Mutating a nanobody against shikimate kinase

The target was shikimate kinase from Francisella tularensis subsp. tularensis.

Target sequence: MIRTKNIFLIGPVGAGKSTIGKQLAKQLKLEFIDSDDVIEKKCGVDINWIFDLEGEEGFRKREREVIAEILAEKQNIVLATGGGAILDPETRSLLSSRGKVVYLEATIEQQLERTSKDTKRPLLRVDDKRPVLEQLMAEREPLYRSIADVVVETNGATVKNIVNKISTFLVEETIL

Starting nanobody, numbered sequentially along its chain: EVQLVESGGGLVQAGGSLRLSCVASGITIDNNVLAWYRQPPGNERDWVATIGDKRTNYADSVKGRFTVSRDNAKNTLYLQMNSLEPEDTATYYCWDSEEKIWGQGTLVTVSS

Backbone model:
């Protein structure tokens, strides 16, 4: 069978999109791609530098272009996206039409814990990250839910348990 | 001026139904990601339902009882609320994620 099976992981920073995505791709024998890694590789600098030089708008343009390019060139992938990728309506349309979208939920506390030492995310280069994370989630929650095929809570769950839950949903979709 | 205006709230007995409306003016809501939130008395604003281009999603507490829909011709977002419970008592707000604006809210009171 050569039908395309694309799985897209969306959700906030700290939800484990890359870690869960890698394990899921291994289990399903799919290629794993992280869009932020592709952006950095194409630009030759990290995301903070892109933000510093071109602002958020410039980064979002590159992000949109990279995701569109990945989906034009690749099939049968697990794609982990940046937390803000869904801000772009074209990206939401591509993700929702080209595969199954998995929203990985993370509480503000999980996000805080998992980003406490992270200096690689430009919007989180502040002393107190809680207000920023709260604002980002308030703006983005409806957008994640607008394209999610399944929502998976990551609080208190192991990577193995989360991957198994996603796999169970995907088996049900494949039978249909 | 860009506005969202909710209406349809009121007092209803448990088990009853209400239909909330959110009329947009100054913008079109076509293809926008729209949401309903609610704020119970003395509590924080909680997400209730989202409608996007292709999908709707609901909070577990309302799934199966509430239905979100949109009428592009009337530039209106709806929330049909069935089998209402006292725990559904709240001020209900609509939210446009693209324009980042809230409505003024409409109060729903569910009596036991």
């Amino acid at each position: 069978m050569i039908r395309t099976k694309n799985i897209f992981l969306i959700g906030p920073v700290g939800a484990g999109k890359s870690t869960i995505g890698k394990q899921l791709a291994k289990q399903l024998k799919l290629e794993f791609i992280d869009s932020d890694d592709v952006i950095e590789k194409k630009c030759g600098v990290d995301i903070n530098w892109i933000f510093d030089l071109e602002g958020e708008e410039g980064f979002r343009k590159r992000e949109r272009e990279v995701i569109a390019e990945i989906l034009a060139e690749k099939q049968n992938i697990v794609l982990a996206t940046g937390g803000g990728a869904i801000l772009d309506p074209e990206t939401r349309s591509l993700l929702s039409s080209r595969g199954k979208v998995v929203y990985l939920e993370a509480t503000i506390e999980q996000q805080l814990e998992r980003t406490s030492k992270d200096t690689k995310r430009p919007l989180l280069r502040v002393d107190d990250k809680r207000p920023v994370l709260e604002q980002l989630m308030a703006e983005r929650e409806p957008l994640y839910r607008s394209i999610a095929d399944v929502v998976v809570e990551t609080n208190g769950a192991t990577v193995k348990n989360i991957v198994n839950k996603i796999s169970t949903f995907l088996v049900e979709e494949t039978i249909l | 001026e860009v506005q969202l205006v909710e209406s349809g709230g009121g007092l209803v007995q448990a088990g009853g139904s209400l239909r909330l409306s959110c009329v947009a003016s100054g913008i079109t809501i076509d293809n926008n990601v729209l949401a309903w939130y609610r704020q119970p008395p003395g509590n924080e604003r909680d997400w209730v339902a989202t409608i996007g281009d292709k999908r709707t999603n609901y909070a577990d507490s309302v799934k199966g009882r509430f239905t979100v829909s949109r009428d592009n011709a009337k530039n209106t977002l709806y929330l049909q609320m069935n089998s209402l419970e006292p725990e559904d008592t709240a001020t209900y707000y609509c939210w446009d994620s693209e324009e980042k604006i809230w409505g003024q809210g409409t109060l729903v009171t569910v009596s036991s």

All structures and binding effects described here were computed by a prediction model, and none was measured in a laboratory.

The first variant combined the nanobody mutations Thr50Ala, Gly52Ala and Asn57Ser in CDR2 with Ser97Gly in CDR3. It was a poorer predicted binder than the starting design. Neither molecule could be placed reliably on the target, so no contacts explained the difference.

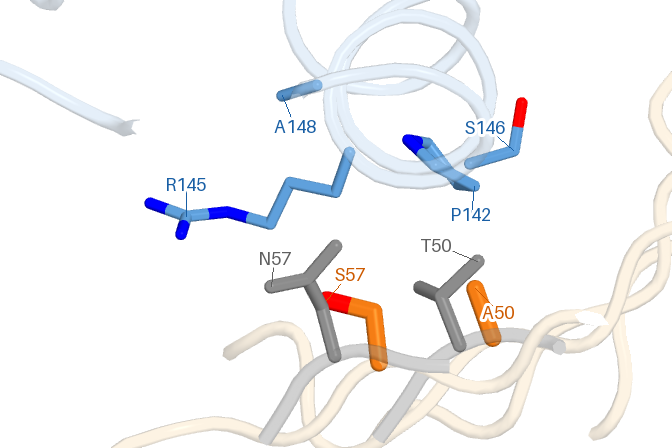
Thr50Ala and Asn57Ser with target Pro142, Arg145, Ser146 and Ala148, showing old side chains in gray, new ones in orange and target residues in blue. Each close-up shows one of several predicted models, with close polar atoms joined by dashes; the text follows the consensus of the predictions, so the two can differ.

Glu98Trp, in CDR3, was computed to be unfavorable. It exchanged a negative charge for a bulky aromatic ring, but the binding position remained uncertain, and the starting design stayed the current lead.

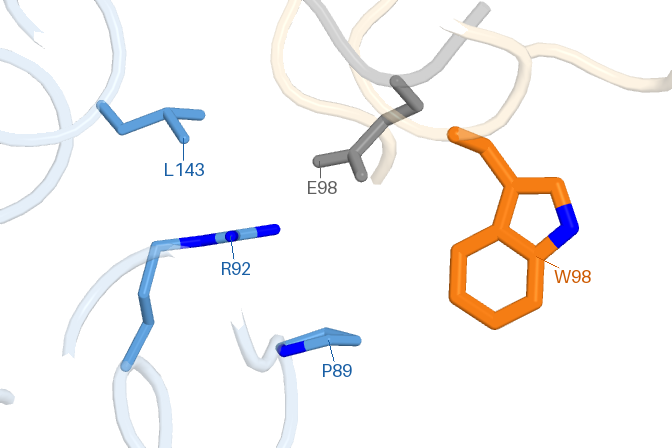
Glu98Trp with target Pro89, Arg92 and Leu143.

With Val33Ala in CDR1 and Thr50Ser in CDR2, the modelled interface deteriorated. Both mutations trimmed a branched side chain, though without a dependable model of the complex the loss could not be traced to either.

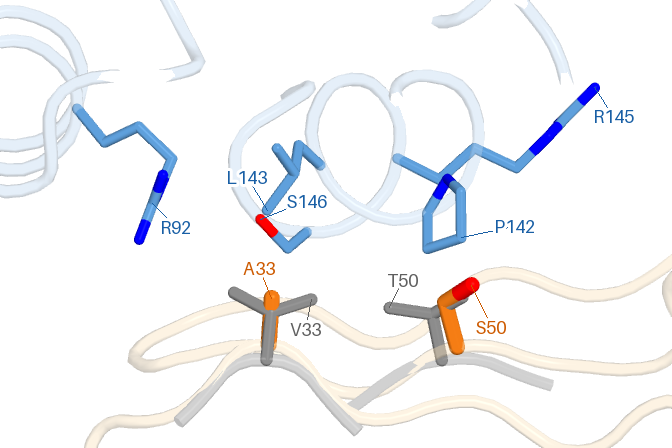
Val33Ala and Thr50Ser with target Arg92, Pro142, Leu143, Arg145 and Ser146.

Val33Asn alone also gave a poorer predicted binder. A polar amide replaced a small hydrophobic group, and again there were no trustworthy contacts to compare.

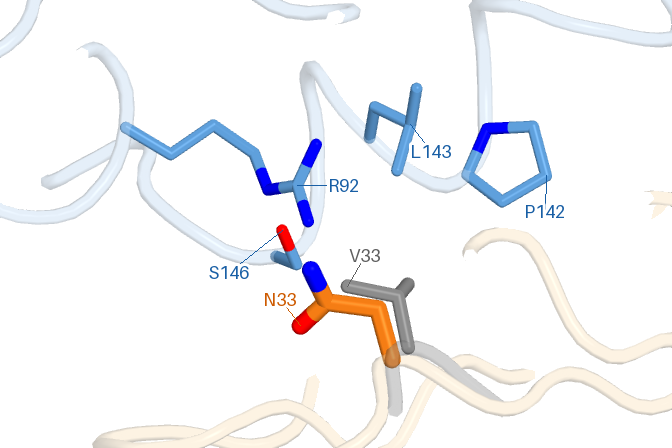
Val33Asn with target Arg92, Pro142, Leu143 and Ser146.

The combination of Ala35Val, Arg55Val, Asn57Glu and Ser97Val was computed to be unfavorable. It added branched side chains in all three CDRs and made CDR2 more negative, yet produced no well-defined complex. The starting design was kept.

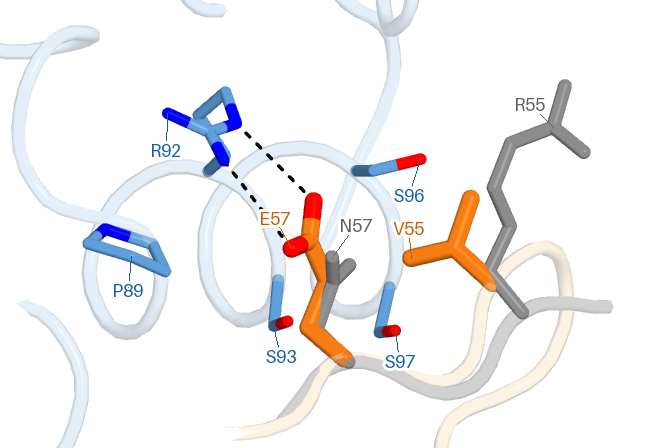
Arg55Val and Asn57Glu with target Pro89, Arg92, Ser93, Ser96 and Ser97, the old binder superimposed on the new pose.

When Asn57Ser in CDR2 was paired with Lys100Arg in CDR3, the modelled interface improved greatly, and this variant became the current lead. The nanobody now took up a defined position on the kinase. Its Ser57 grazed target Arg145, while its Arg100 lay at the edge of target Leu87 and Glu139. Arginine spreads its positive charge more broadly than lysine and might suit the nearby glutamate, but such light contacts hardly explained so large a gain, and neither mutation was tested alone.

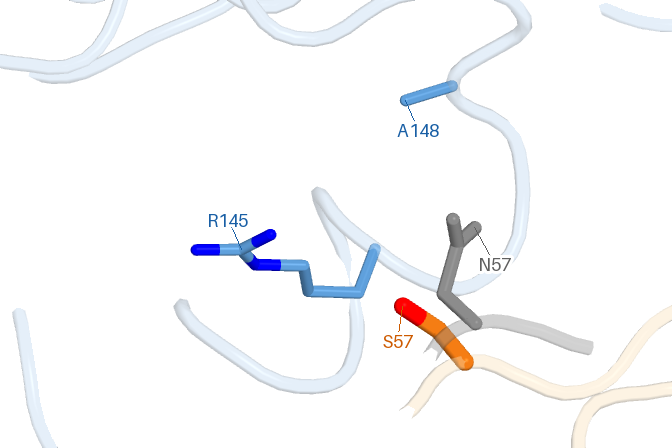
Asn57Ser with target Arg145 and Ala148.

Val33Leu, made in this new lead, was computed to be strongly unfavorable. Val33 had rested against Pro142, Leu143 and Ser146 on a target helix, whereas with leucine the complex was no longer reliably modelled. Both residues are hydrophobic, so the result suggested that shape mattered here, with little room for a longer side chain.

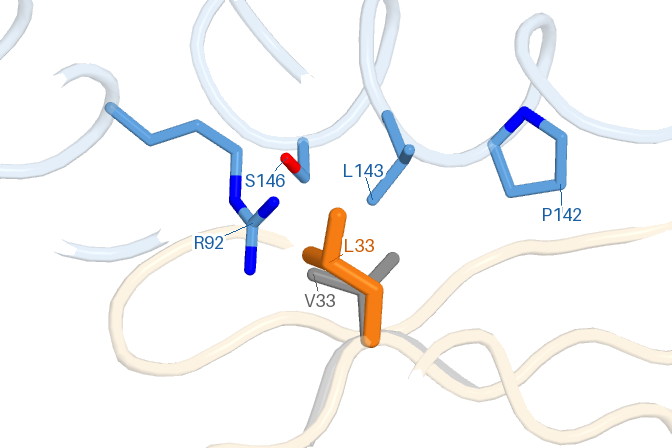
Val33Leu with target Arg92, Pro142, Leu143 and Ser146, the variant superimposed on the earlier design's pose.

Ser97Tyr gave a much poorer predicted binder. The small CDR3 serine had sat against target Leu143, and the tyrosine variant had no settled binding position. A large ring probably could not fit where the loop approached the helix so closely.

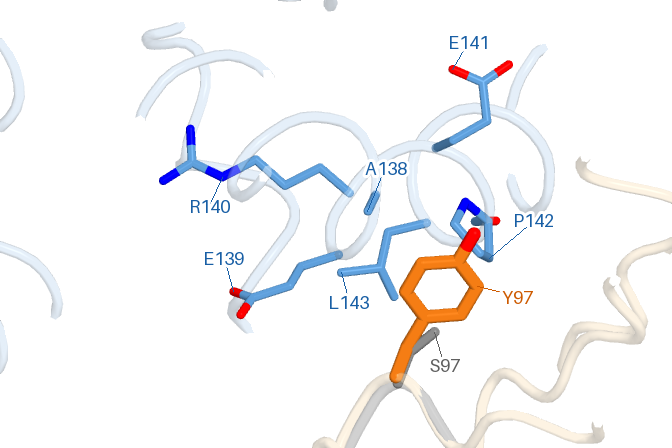
Ser97Tyr with target residues Ala138 through Leu143, the variant superimposed on the earlier design's pose.

With Glu98Asp and Arg100Ile together, the modelled interface deteriorated sharply. In the lead, Glu98 formed a salt bridge with target Arg92, and Arg100 brushed target Leu87 and Glu139. The variant shortened the acid, removed the positive charge and lost its defined placement. Either change could have been responsible.

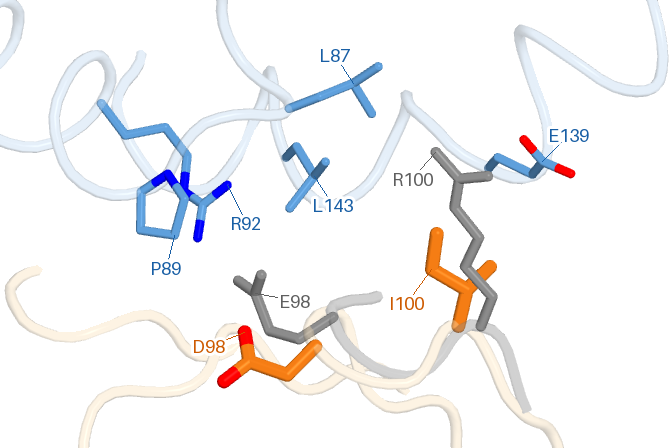
Glu98Asp and Arg100Ile with target Leu87, Pro89, Arg92, Glu139 and Leu143.

A variant carrying Val33Asp, Thr50Ser, Gly52Arg and Glu98Trp was a far poorer predicted binder, with no dependable pose. In the lead, nanobody Val33 and Thr50 both lay against target Pro142 and Ser146, and Gly52 just reached Ser146. Placing a charge against a largely nonpolar patch, crowding the glycine site and removing the acidic partner of target Arg92 were all plausible costs, but they could not be separated.

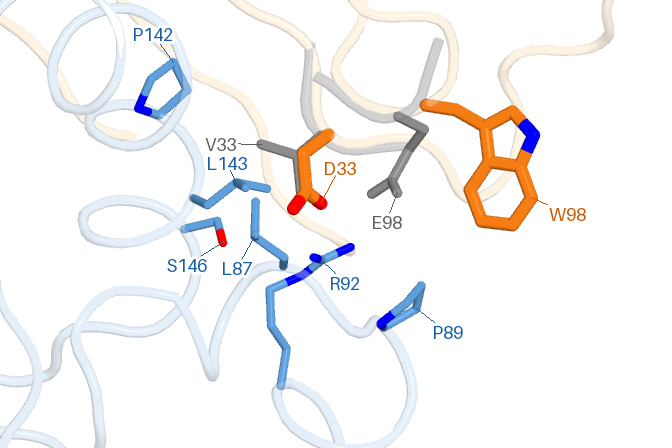
Val33Asp and Glu98Trp with target Leu87, Pro89, Arg92, Pro142, Leu143 and Ser146, the variant superimposed on the earlier design's pose.

Val33Phe, Arg55Lys, Ser97Thr and Glu98Gln were jointly computed to be highly unfavorable, and the placement again became uncertain. The lead's Arg55, in CDR2, had lain along target Ser146 and Ile147, hydrogen bonded to the backbone of Ala148 and formed a salt bridge with Asp149. Lysine keeps the charge but lacks the flat guanidinium group that can serve several partners at once. The other mutations added bulk beside target Leu143 and neutralized the partner of Arg92, so no single cause could be assigned.

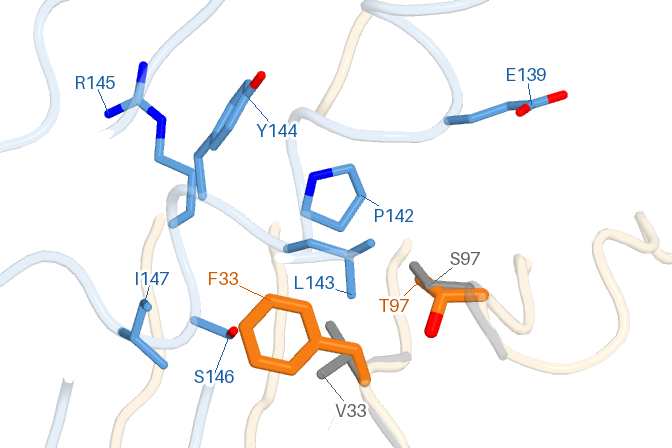
Val33Phe and Ser97Thr with target Glu139 and Pro142 through Ile147, the variant superimposed on the earlier design's pose.

Trp95Tyr, in CDR3, gave a better predicted binder and was adopted as the current lead. Tryptophan and tyrosine both packed against target Glu139, so the gain did not come from a new partner. The smaller ring, with its polar hydroxyl, may have sat more comfortably beside the acidic side chain.

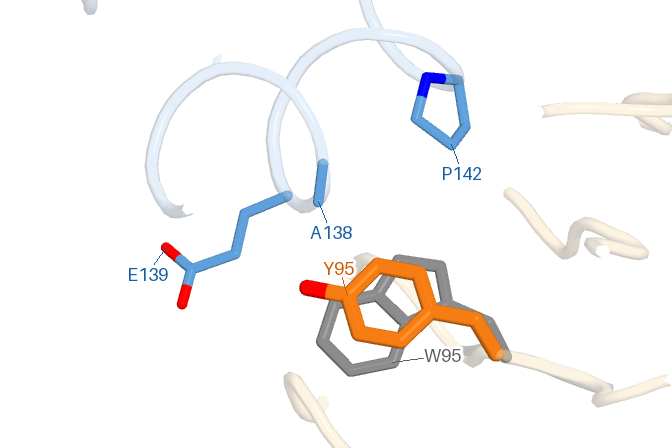
Trp95Tyr with target Ala138, Glu139 and Pro142.

Glu99Lys left the modelled interface essentially unchanged and was not retained. Neither side chain at this CDR3 position made a consistent contact with the kinase, which probably explained why even a charge reversal mattered so little.

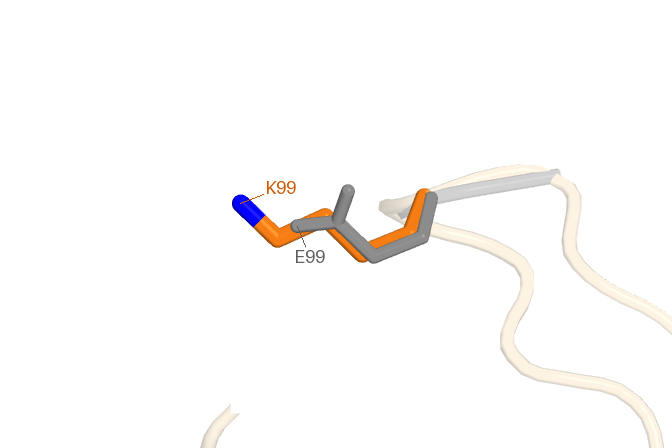
Glu99Lys, with no target residue near enough to be drawn.

The set Thr50Leu, Ser57Ala, Tyr95Arg and Glu98Ile was computed to be very unfavorable. In the current lead, these nanobody positions met target Pro142, Arg145, Glu139 and Arg92, respectively, whereas the variant could not be positioned with confidence. An arginine near Glu139 might have seemed complementary, but any benefit was hidden in a set that also removed an aromatic ring, enlarged residue 50 and gave up the acid of the Arg92 salt bridge.

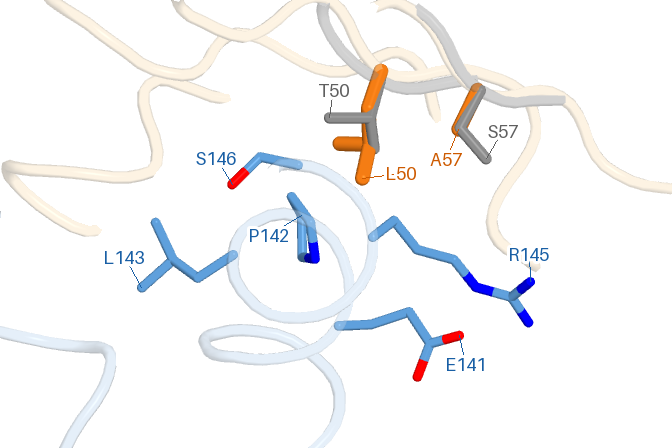
Thr50Leu and Ser57Ala with target Glu141, Pro142, Leu143, Arg145 and Ser146, the variant superimposed on the earlier design's pose.

With Val33Gln, the modelled interface deteriorated severely. Valine's packing against target Pro142, Leu143 and Ser146 gave way to an ill-defined complex. Glutamine is both longer and more polar, and together with the leucine result this pointed to a site suited to a compact hydrophobic residue.

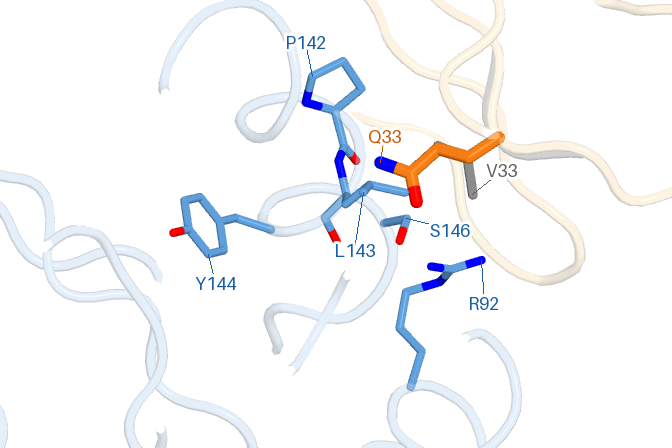
Val33Gln with target Arg92, Pro142, Leu143, Tyr144 and Ser146, the variant superimposed on the earlier design's pose.

Combining Asp53Pro in CDR2 with Ser97Ala, Glu98Asp and Glu99Lys in CDR3 was computed to be favorable, and all four were carried forward. Where Ser97 had met only target Leu143, Ala97 packed against Pro142 as well, plausibly because a methyl group suited this nonpolar surface. Asp98 preserved the salt bridge with target Arg92, while positions 53 and 99 made no persistent contact before or after. The gain could not be credited to any one mutation. The tolerance of Asp98 did suggest that Arg100Ile had caused the earlier loss when the two were paired, although the surrounding sequence now differed.

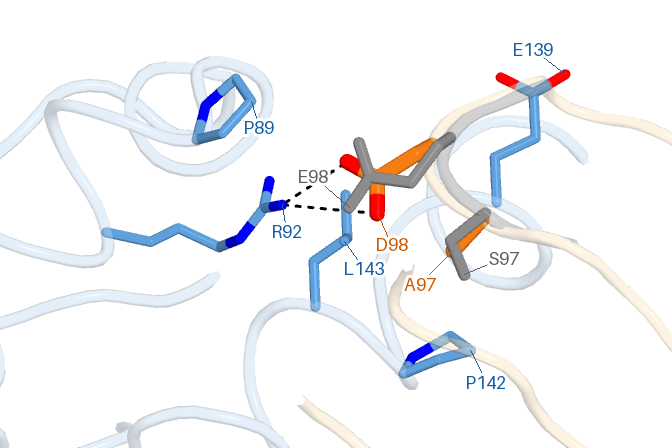
Ser97Ala and Glu98Asp with target Pro89, Arg92, Glu139, Pro142 and Leu143.

This variant was the best overall, with a confidently modelled interface, and was a far better predicted binder than the starting nanobody. It carried Asp53Pro, Asn57Ser, Trp95Tyr, Ser97Ala, Glu98Asp, Glu99Lys and Lys100Arg.

Final sequence: EVQLVESGGGLVQAGGSLRLSCVASGITIDNNVLAWYRQPPGNERDWVATIGPKRTSYADSVKGRFTVSRDNAKNTLYLQMNSLEPEDTATYYCYDADKRIWGQGTLVTVSS

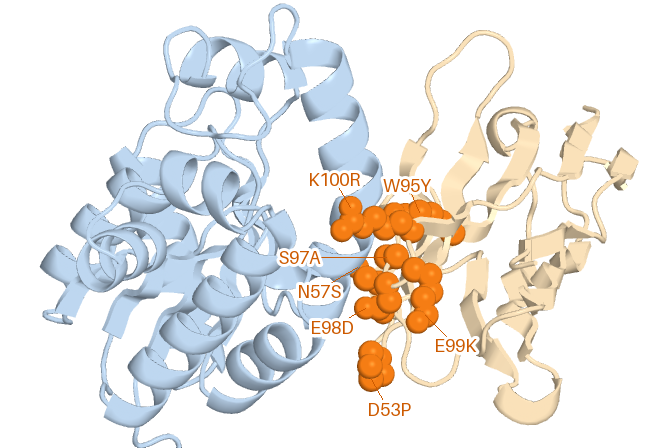
The whole final complex, with the target in pale blue, the nanobody in pale orange and side chains that differ from the start as orange spheres.

The predictions favored a binder that fitted closely around the target's helical surface at Pro142, Leu143 and Ser146. Compact side chains served this patch: nanobody Val33, Ala35, Thr50 and Ala97 all packed on Pro142, as did Tyr95, which also lay against target Glu139 and was preferred to tryptophan. The nanobody framework extended the interface, with Tyr37 hydrogen bonding to the backbone of target Ala138, Trp102 resting on the same alanine, and Trp47 covering target Glu141 and Arg145. Framework Glu44 lay near the like-charged target Glu134, a possible repulsion that was never tested.

Around this center, the favored designs offered complementary charges. An acid at nanobody position 98, either glutamate or aspartate, paired with target Arg92, and Arg55 engaged target Asp149 and the backbone of Ser146 and Ala148. Ser57 and Arg100 were worth keeping as a pair despite their light contacts, whereas position 99 accepted either charge. The clearest things to avoid were a longer or polar side chain at position 33 and a bulky one at position 97. Replacing Arg55 or removing the charge at position 98 also accompanied poorer predicted binding, although in a well-defined complex these changes were tested only alongside other mutations.